Shaping a minibinder against an LXG domain-containing protein

We start with a 63-residue minibinder lying against an LXG domain-containing protein. Both the structures and the binding effects we discuss are computed predictions, not measurements.

The target: MRINMMGSGGGGASDTKVFEADTLVEAATVRAHDYQTLRGQFETLRATFQGVTQLGGSDFQGRGADAIRSFYEAQSHVVDAWLRLIDKRIAFFKGIPGMIDNKNLGGDTYVNVPFLEDDLVFGRLRSSQLIEQQQDGIRKILNRISDLVTIDVFSTKSVENKLDEADDRRQKMVHDVRSLDQELTSEYRQLDMDFQYVAALYSELMNATRVRSYGIGTHNPDFWT

The starting design: MKLYKTEDDDYYYFVFYDDEDGEEYVFELSKEDADDIPPDEVVQQLKNMREYFKLIKKLLKLI

The binder's second helix lies along the target's helices, presenting Tyr52, Leu55, Ile56 and Leu59 to a largely hydrophobic surface. Its third strand pairs with the target's strand around Arg212 to Tyr214, and acidic residues on its first helix meet target Arg63. Each step mutates the best design so far, which we call the template.

1. For binding to the target, Leu3→Val is predicted to be neutral. Leu3, on the binder's first strand, only grazes target Trp224, and the shorter valine makes no lasting contact. There seems to be little at stake here, and the template stays.

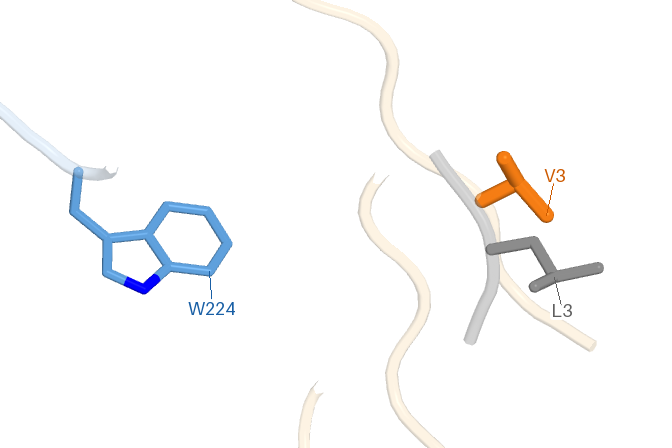
Leu3→Val beside target Trp224, with the old side chain gray, the new one orange and target residues blue. Here and below, any dashes link polar atoms that lie close in one sampled model; a bond that most other predictions lack is treated as absent in the text.

2. With Ile63→Gln, the binder's hold is predicted to tighten. At the binder's C-terminus, isoleucine rests against target Arg89 and Phe195. Glutamine keeps the Phe195 contact and hydrogen-bonds to Arg89, so its amide probably suits this partly polar site better. The strand pairing also changes, with binder Glu24 now bonding backbone to backbone with target Ile216. Gln63 enters the template.

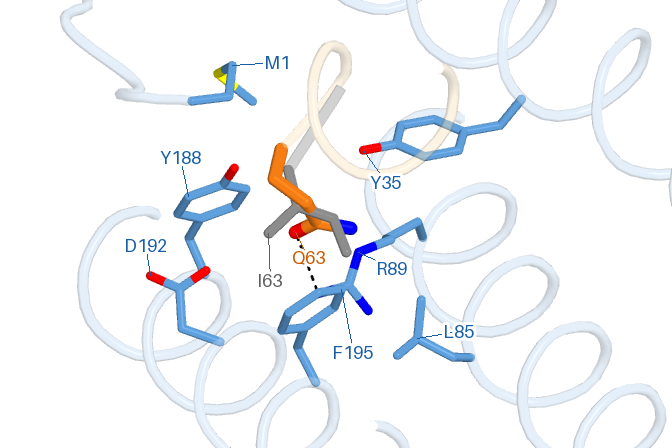
Ile63→Gln with target residues including Arg89, Tyr188 and Phe195.

3. The binder bearing Glu24→Tyr/Asn48→Lys/Leu62→Met is expected to stick about as well as the template. On the binder's strand, Tyr24 loses the backbone bond to target Ile216. On its second helix, Lys48 trades a hydrogen bond with target Tyr72 for contact with target Thr48 and Val52, while Met62 stays against target Asp34 and Tyr35. The binder shifts and picks up contacts near its N-terminus, which may offset the losses. We keep the template.

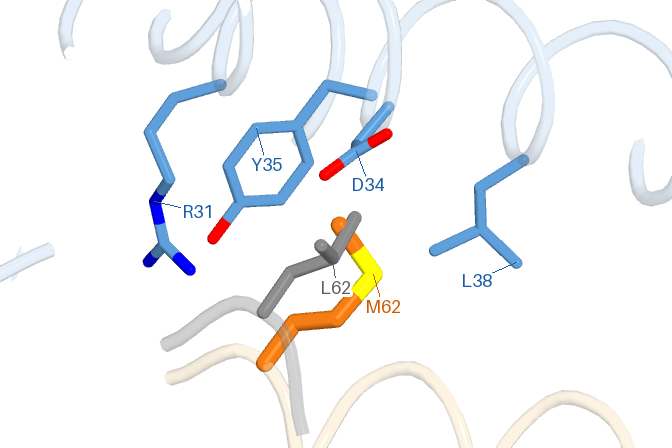
Leu62→Met with target Arg31, Asp34, Tyr35 and Leu38.

4. In the model, Met49→Leu/Leu55→Phe/Leu60→Val is detrimental to binding. All three lie on the binder's second helix. Leu49 retains only target Phe71 from methionine's wider reach, Phe55 loses target Leu45, and Val60 no longer reaches target Phe223 and Trp224. The binder moves as well. Every new side chain is hydrophobic, so fit is the likely problem, though we cannot single out one mutation.

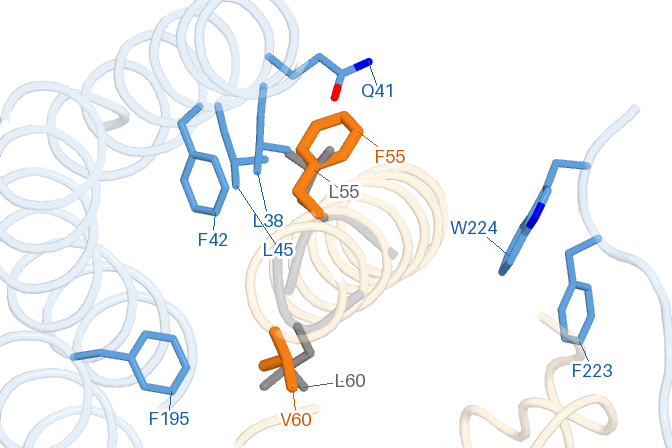
Leu55→Phe/Leu60→Val with target residues including Phe42, Leu45, Phe195 and Trp224.

5. With Gln63→Gly, the predicted hold loosens. Glycine hydrogen-bonds through its backbone to target Arg89 and Tyr188, but has no side chain to lay against target Phe195. Taken with the isoleucine result, this suggests that the binder's last position benefits from both side-chain packing and a polar group. Gln63 stays.

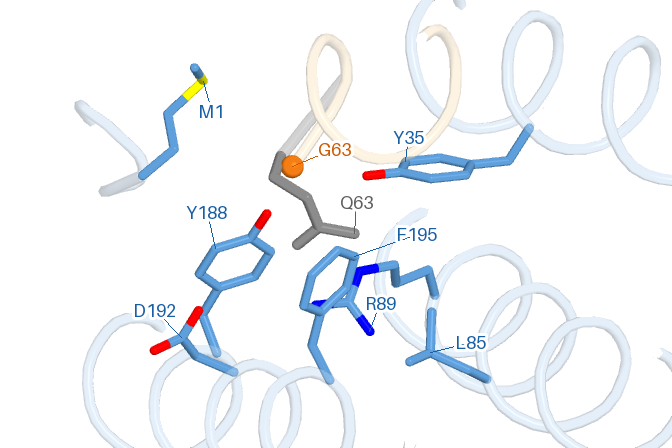
Gln63→Gly with target residues including Arg89, Tyr188 and Phe195.

6. The binder bearing Glu24→Leu/Leu55→Met/Lys58→Leu is predicted to stick far less well than the template. On the binder's helix, Met55 keeps leucine's partners, while Leu58 still touches target Leu38 but cannot make lysine's hydrogen bond to target Gln41. On the strand, Leu24 pairs with target Tyr214 instead of Ile216, returning to the starting design's register. That slip and the lost bond may both contribute.

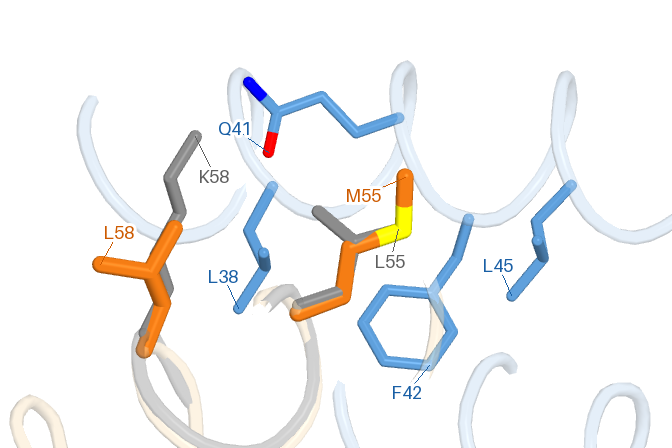
Leu55→Met/Lys58→Leu with target Leu38, Gln41, Phe42 and Leu45.

7. For binding, Glu32→Tyr/Tyr52→Ile/Leu55→Tyr is predicted to be strongly detrimental. The complex cannot be modelled reliably, so we can only ask what is given up. Binder Glu32 forms a salt bridge with target Arg63, and Leu55 fits against target Phe42 and Leu45. Binder Tyr52 lies among target Phe49, Val79 and Trp82 and hydrogen-bonds to target Gln75. Isoleucine offers neither its ring nor its hydroxyl, but any of the three mutations could be responsible.

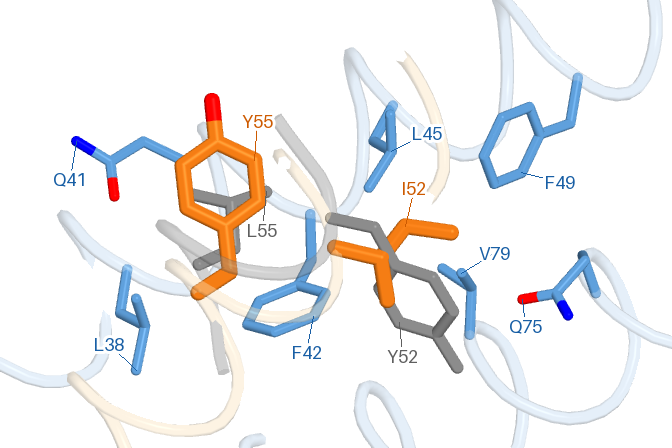
Tyr52→Ile/Leu55→Tyr with target residues including Phe42, Leu45, Phe49 and Gln75.

8. With Phe27→Leu/Lys58→Arg/Leu62→Phe, the hold is expected to tighten. Near the end of the binder's second helix, Phe62 gives up backbone bonds to target Arg31 and Tyr35, but adds target Leu38 to its contacts with Asp34 and Tyr35. Arg58 keeps target Leu38 and drops the Gln41 bond. On the strand, Leu27 makes less contact than phenylalanine did, while binder Val26 and Leu29 gain target Ile216 and Val211, respectively. Better hydrophobic packing may explain the gain, though no mutation is isolated. All three enter the template.

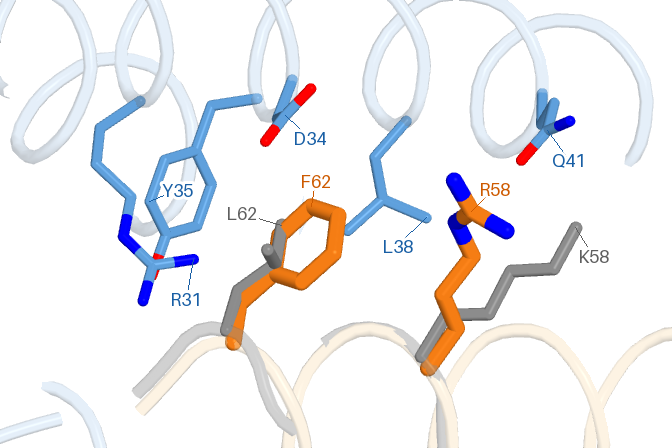
Leu62→Phe/Lys58→Arg with target Arg31, Asp34, Tyr35, Leu38 and Gln41.

9. The binder bearing Tyr52→His/Ile56→Val/Leu60→Met is predicted to stick much less well than the template. His52 preserves most of tyrosine's contacts, including the hydrogen bond to target Gln75. Further along the binder's helix, however, Val56 and Met60 both lose target Phe223 and Trp224. The binder shifts and its strand loses bonds, suggesting that helix and strand depend on each other to hold the target's C-terminal stretch.

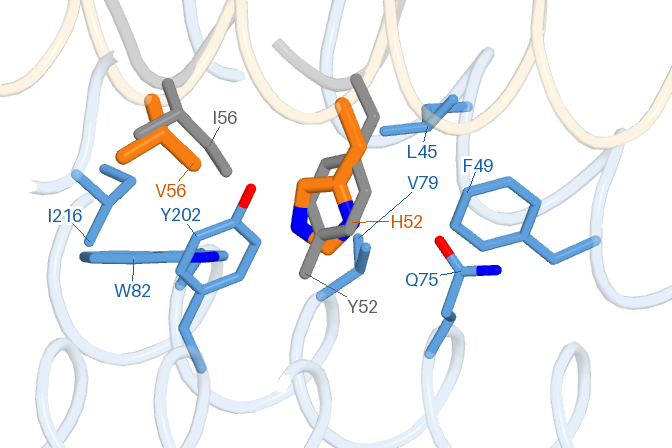
Tyr52→His/Ile56→Val with target residues including Phe49, Gln75, Trp82 and Tyr202.

10. In the model, Glu28→Pro/Phe53→Tyr/Ile56→Val is highly detrimental to binding. Glu28, on the binder's strand, holds target Arg212 by both backbone pairing and a salt bridge. Proline lacks the charge and the backbone NH, and only touches target Val211. On the binder's helix, Tyr53 leaves target Gly215, Gly217 and Phe223 for Tyr202 and Met206, and Val56 again loses target Phe223 and Trp224. The binder moves, and each mutation is a plausible contributor.

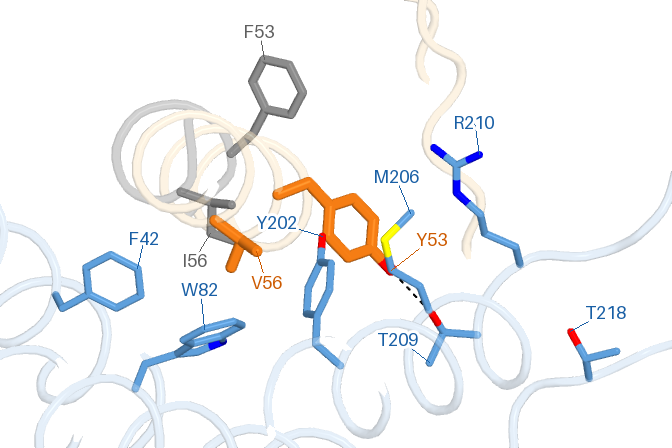
Ile56→Val/Phe53→Tyr with target residues including Phe42, Trp82, Tyr202 and Met206.

11. With Leu59→Phe, the predicted hold loosens. Leu59, on the binder's second helix, sits in a pocket of target Tyr35, Leu38, Phe42, Trp82, Leu85 and Ile86. Phenylalanine loses Phe42 and reaches toward target Arg89 and Phe195. It touches more residues, so the contacts alone do not explain the loss. Perhaps the flat, rigid ring fits this pocket less comfortably than leucine.

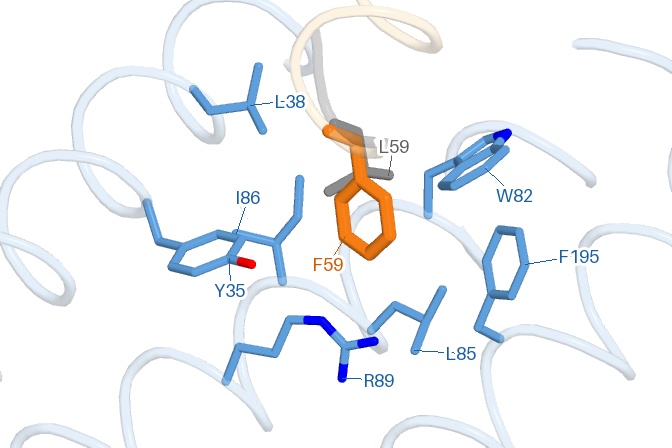
Leu59→Phe with target residues including Tyr35, Leu38, Trp82, Arg89 and Phe195.

12. The binder bearing Asp33→Leu is expected to stick far less well than the template. From the binder's first helix, Asp33 forms salt bridges with target Arg63 and Arg210. Leucine rests against target Arg63, Gly64 and Ala67 but cannot pair with either charge. Since this mutation comes alone, it is good evidence that an acid suits the site.

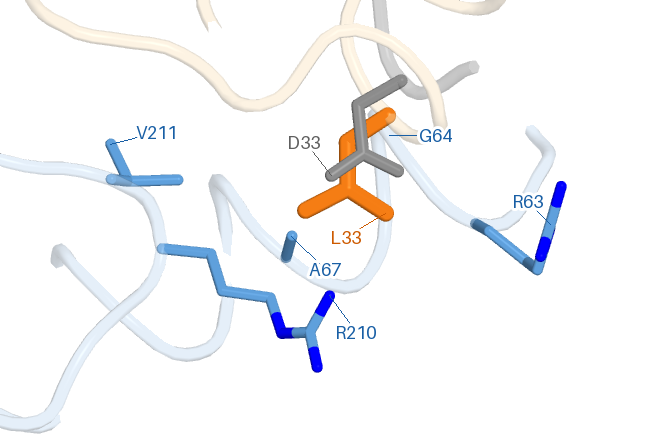
Asp33→Leu with target Arg63, Gly64, Ala67, Arg210 and Val211.

13. For binding, Val26→Ile/Glu28→Ser/Phe53→His is predicted to be very detrimental. On the binder's strand, Ile26 loses valine's backbone bonds to target Ser213 and Tyr214 and only brushes them. Ser28 keeps the backbone pairing with target Arg212 but loses the salt bridge. On the helix, His53 exchanges phenylalanine's broad contact for target Ile216 alone. All three face the same stretch of target, and their effects probably combine.

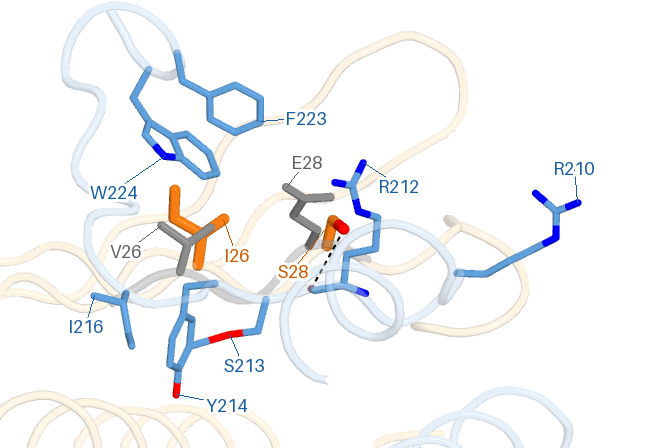
Val26→Ile/Glu28→Ser with target residues including Arg212, Ser213, Tyr214 and Ile216.

14. With Asp36→Glu/Glu41→Ile/Tyr52→Trp, the hold is predicted to loosen sharply. No trustworthy arrangement of the complex emerges, so the new contacts are unknown. In the template, binder Asp36 hydrogen-bonds to the backbone of target Arg63 and Gly64, and binder Glu41 leans on target Phe60. A longer acid might misplace those bonds, and tryptophan might crowd the site around target Gln75, but neither idea is tested alone.

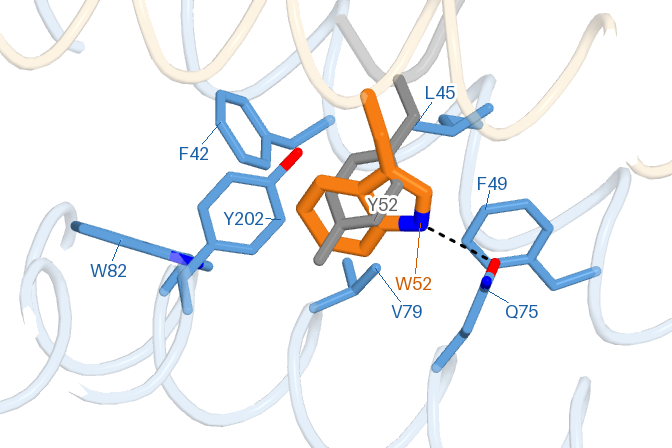
Tyr52→Trp with target residues including Leu45, Phe49, Gln75 and Trp82.

15. The binder bearing Asp36→Arg is predicted to stick much less well than the template. Asp36, on the binder's first helix, sits where a target helix begins, and a short carboxylate is well suited to the exposed backbone NH groups there. Arginine loses the bonds to target Arg63 and Gly64 and reaches target Gln61 instead, and the binder shifts. Both its length and its positive charge probably count against it.

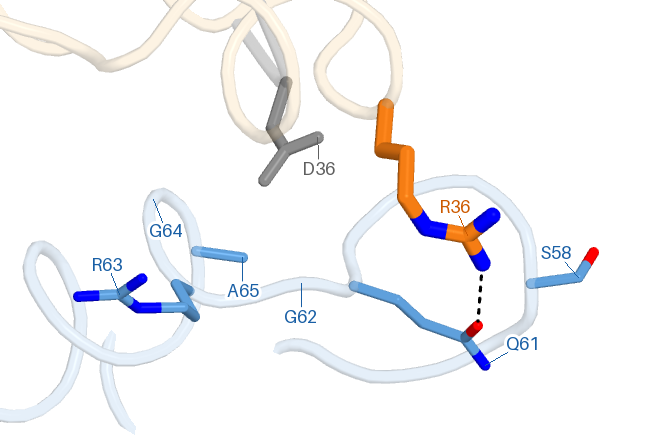
Asp36→Arg with target residues including Gln61, Gly62, Arg63 and Gly64.

16. In the model, Leu29→Phe is strongly detrimental to binding. Leu29, on the binder's third strand, rests against target Val211, whereas phenylalanine contacts target Ile68 instead. Further along the strand, binder Glu23 and Glu24 lose their bonds to target Gly217 and Ile216, respectively. The larger ring may disturb the seating of the whole strand.

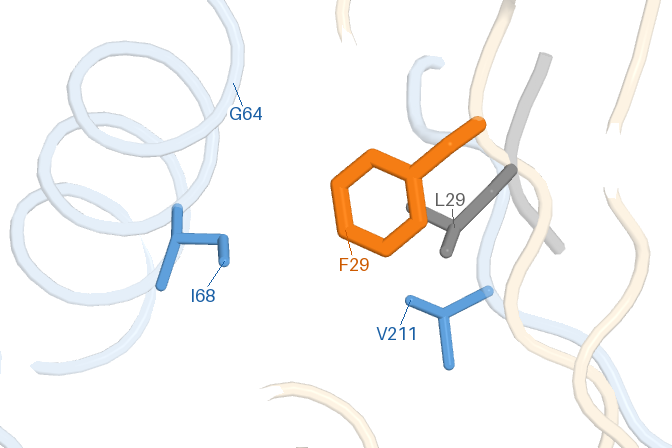
Leu29→Phe with target Gly64, Ile68 and Val211.

The best design overall is the template from step 8, carrying Phe27→Leu/Lys58→Arg/Leu62→Phe/Ile63→Gln. It is predicted to bind far better than the starting design, and its interface is modelled with confidence.

The final design: MKLYKTEDDDYYYFVFYDDEDGEEYVLELSKEDADDIPPDEVVQQLKNMREYFKLIKRLLKFQ

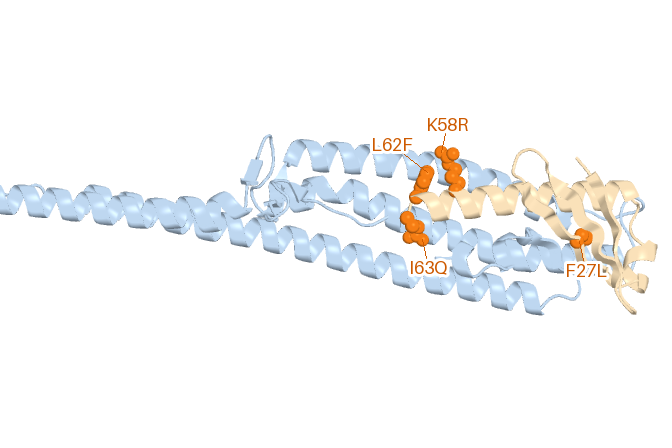
The whole final complex, with the target pale blue, the binder pale orange and side chains that differ from the start as orange spheres.

So what does this target want? Along the binder's second helix, the predictions favor closely fitted hydrophobic side chains, with leucine preferred to phenylalanine at 59. They also favor keeping Tyr52, which combines packing with a hydrogen bond to target Gln75, and keeping Phe53, Leu55, Ile56 and Leu60, although these were only changed in combination. At the C-terminus, they favor Gln63, which serves both target Arg89 and Phe195, and Phe62 in company with Leu27 and Arg58.

On the binder's third strand, the predictions favor backbone pairing from target Arg212 to Ile216, with Val26 against the target strand, Glu28 meeting target Arg212 and Leu29 against target Val211. On its first helix, they favor short acids: Asp33 between target Arg63 and Arg210, and Asp36 at the start of the target helix.

What the predictions disfavor is removing or reversing those charges, putting aromatic rings at binder positions 29 or 59, and stripping the side chain from 63. Combinations that pull the binder's helix away from target Phe223 and Trp224 also fare poorly.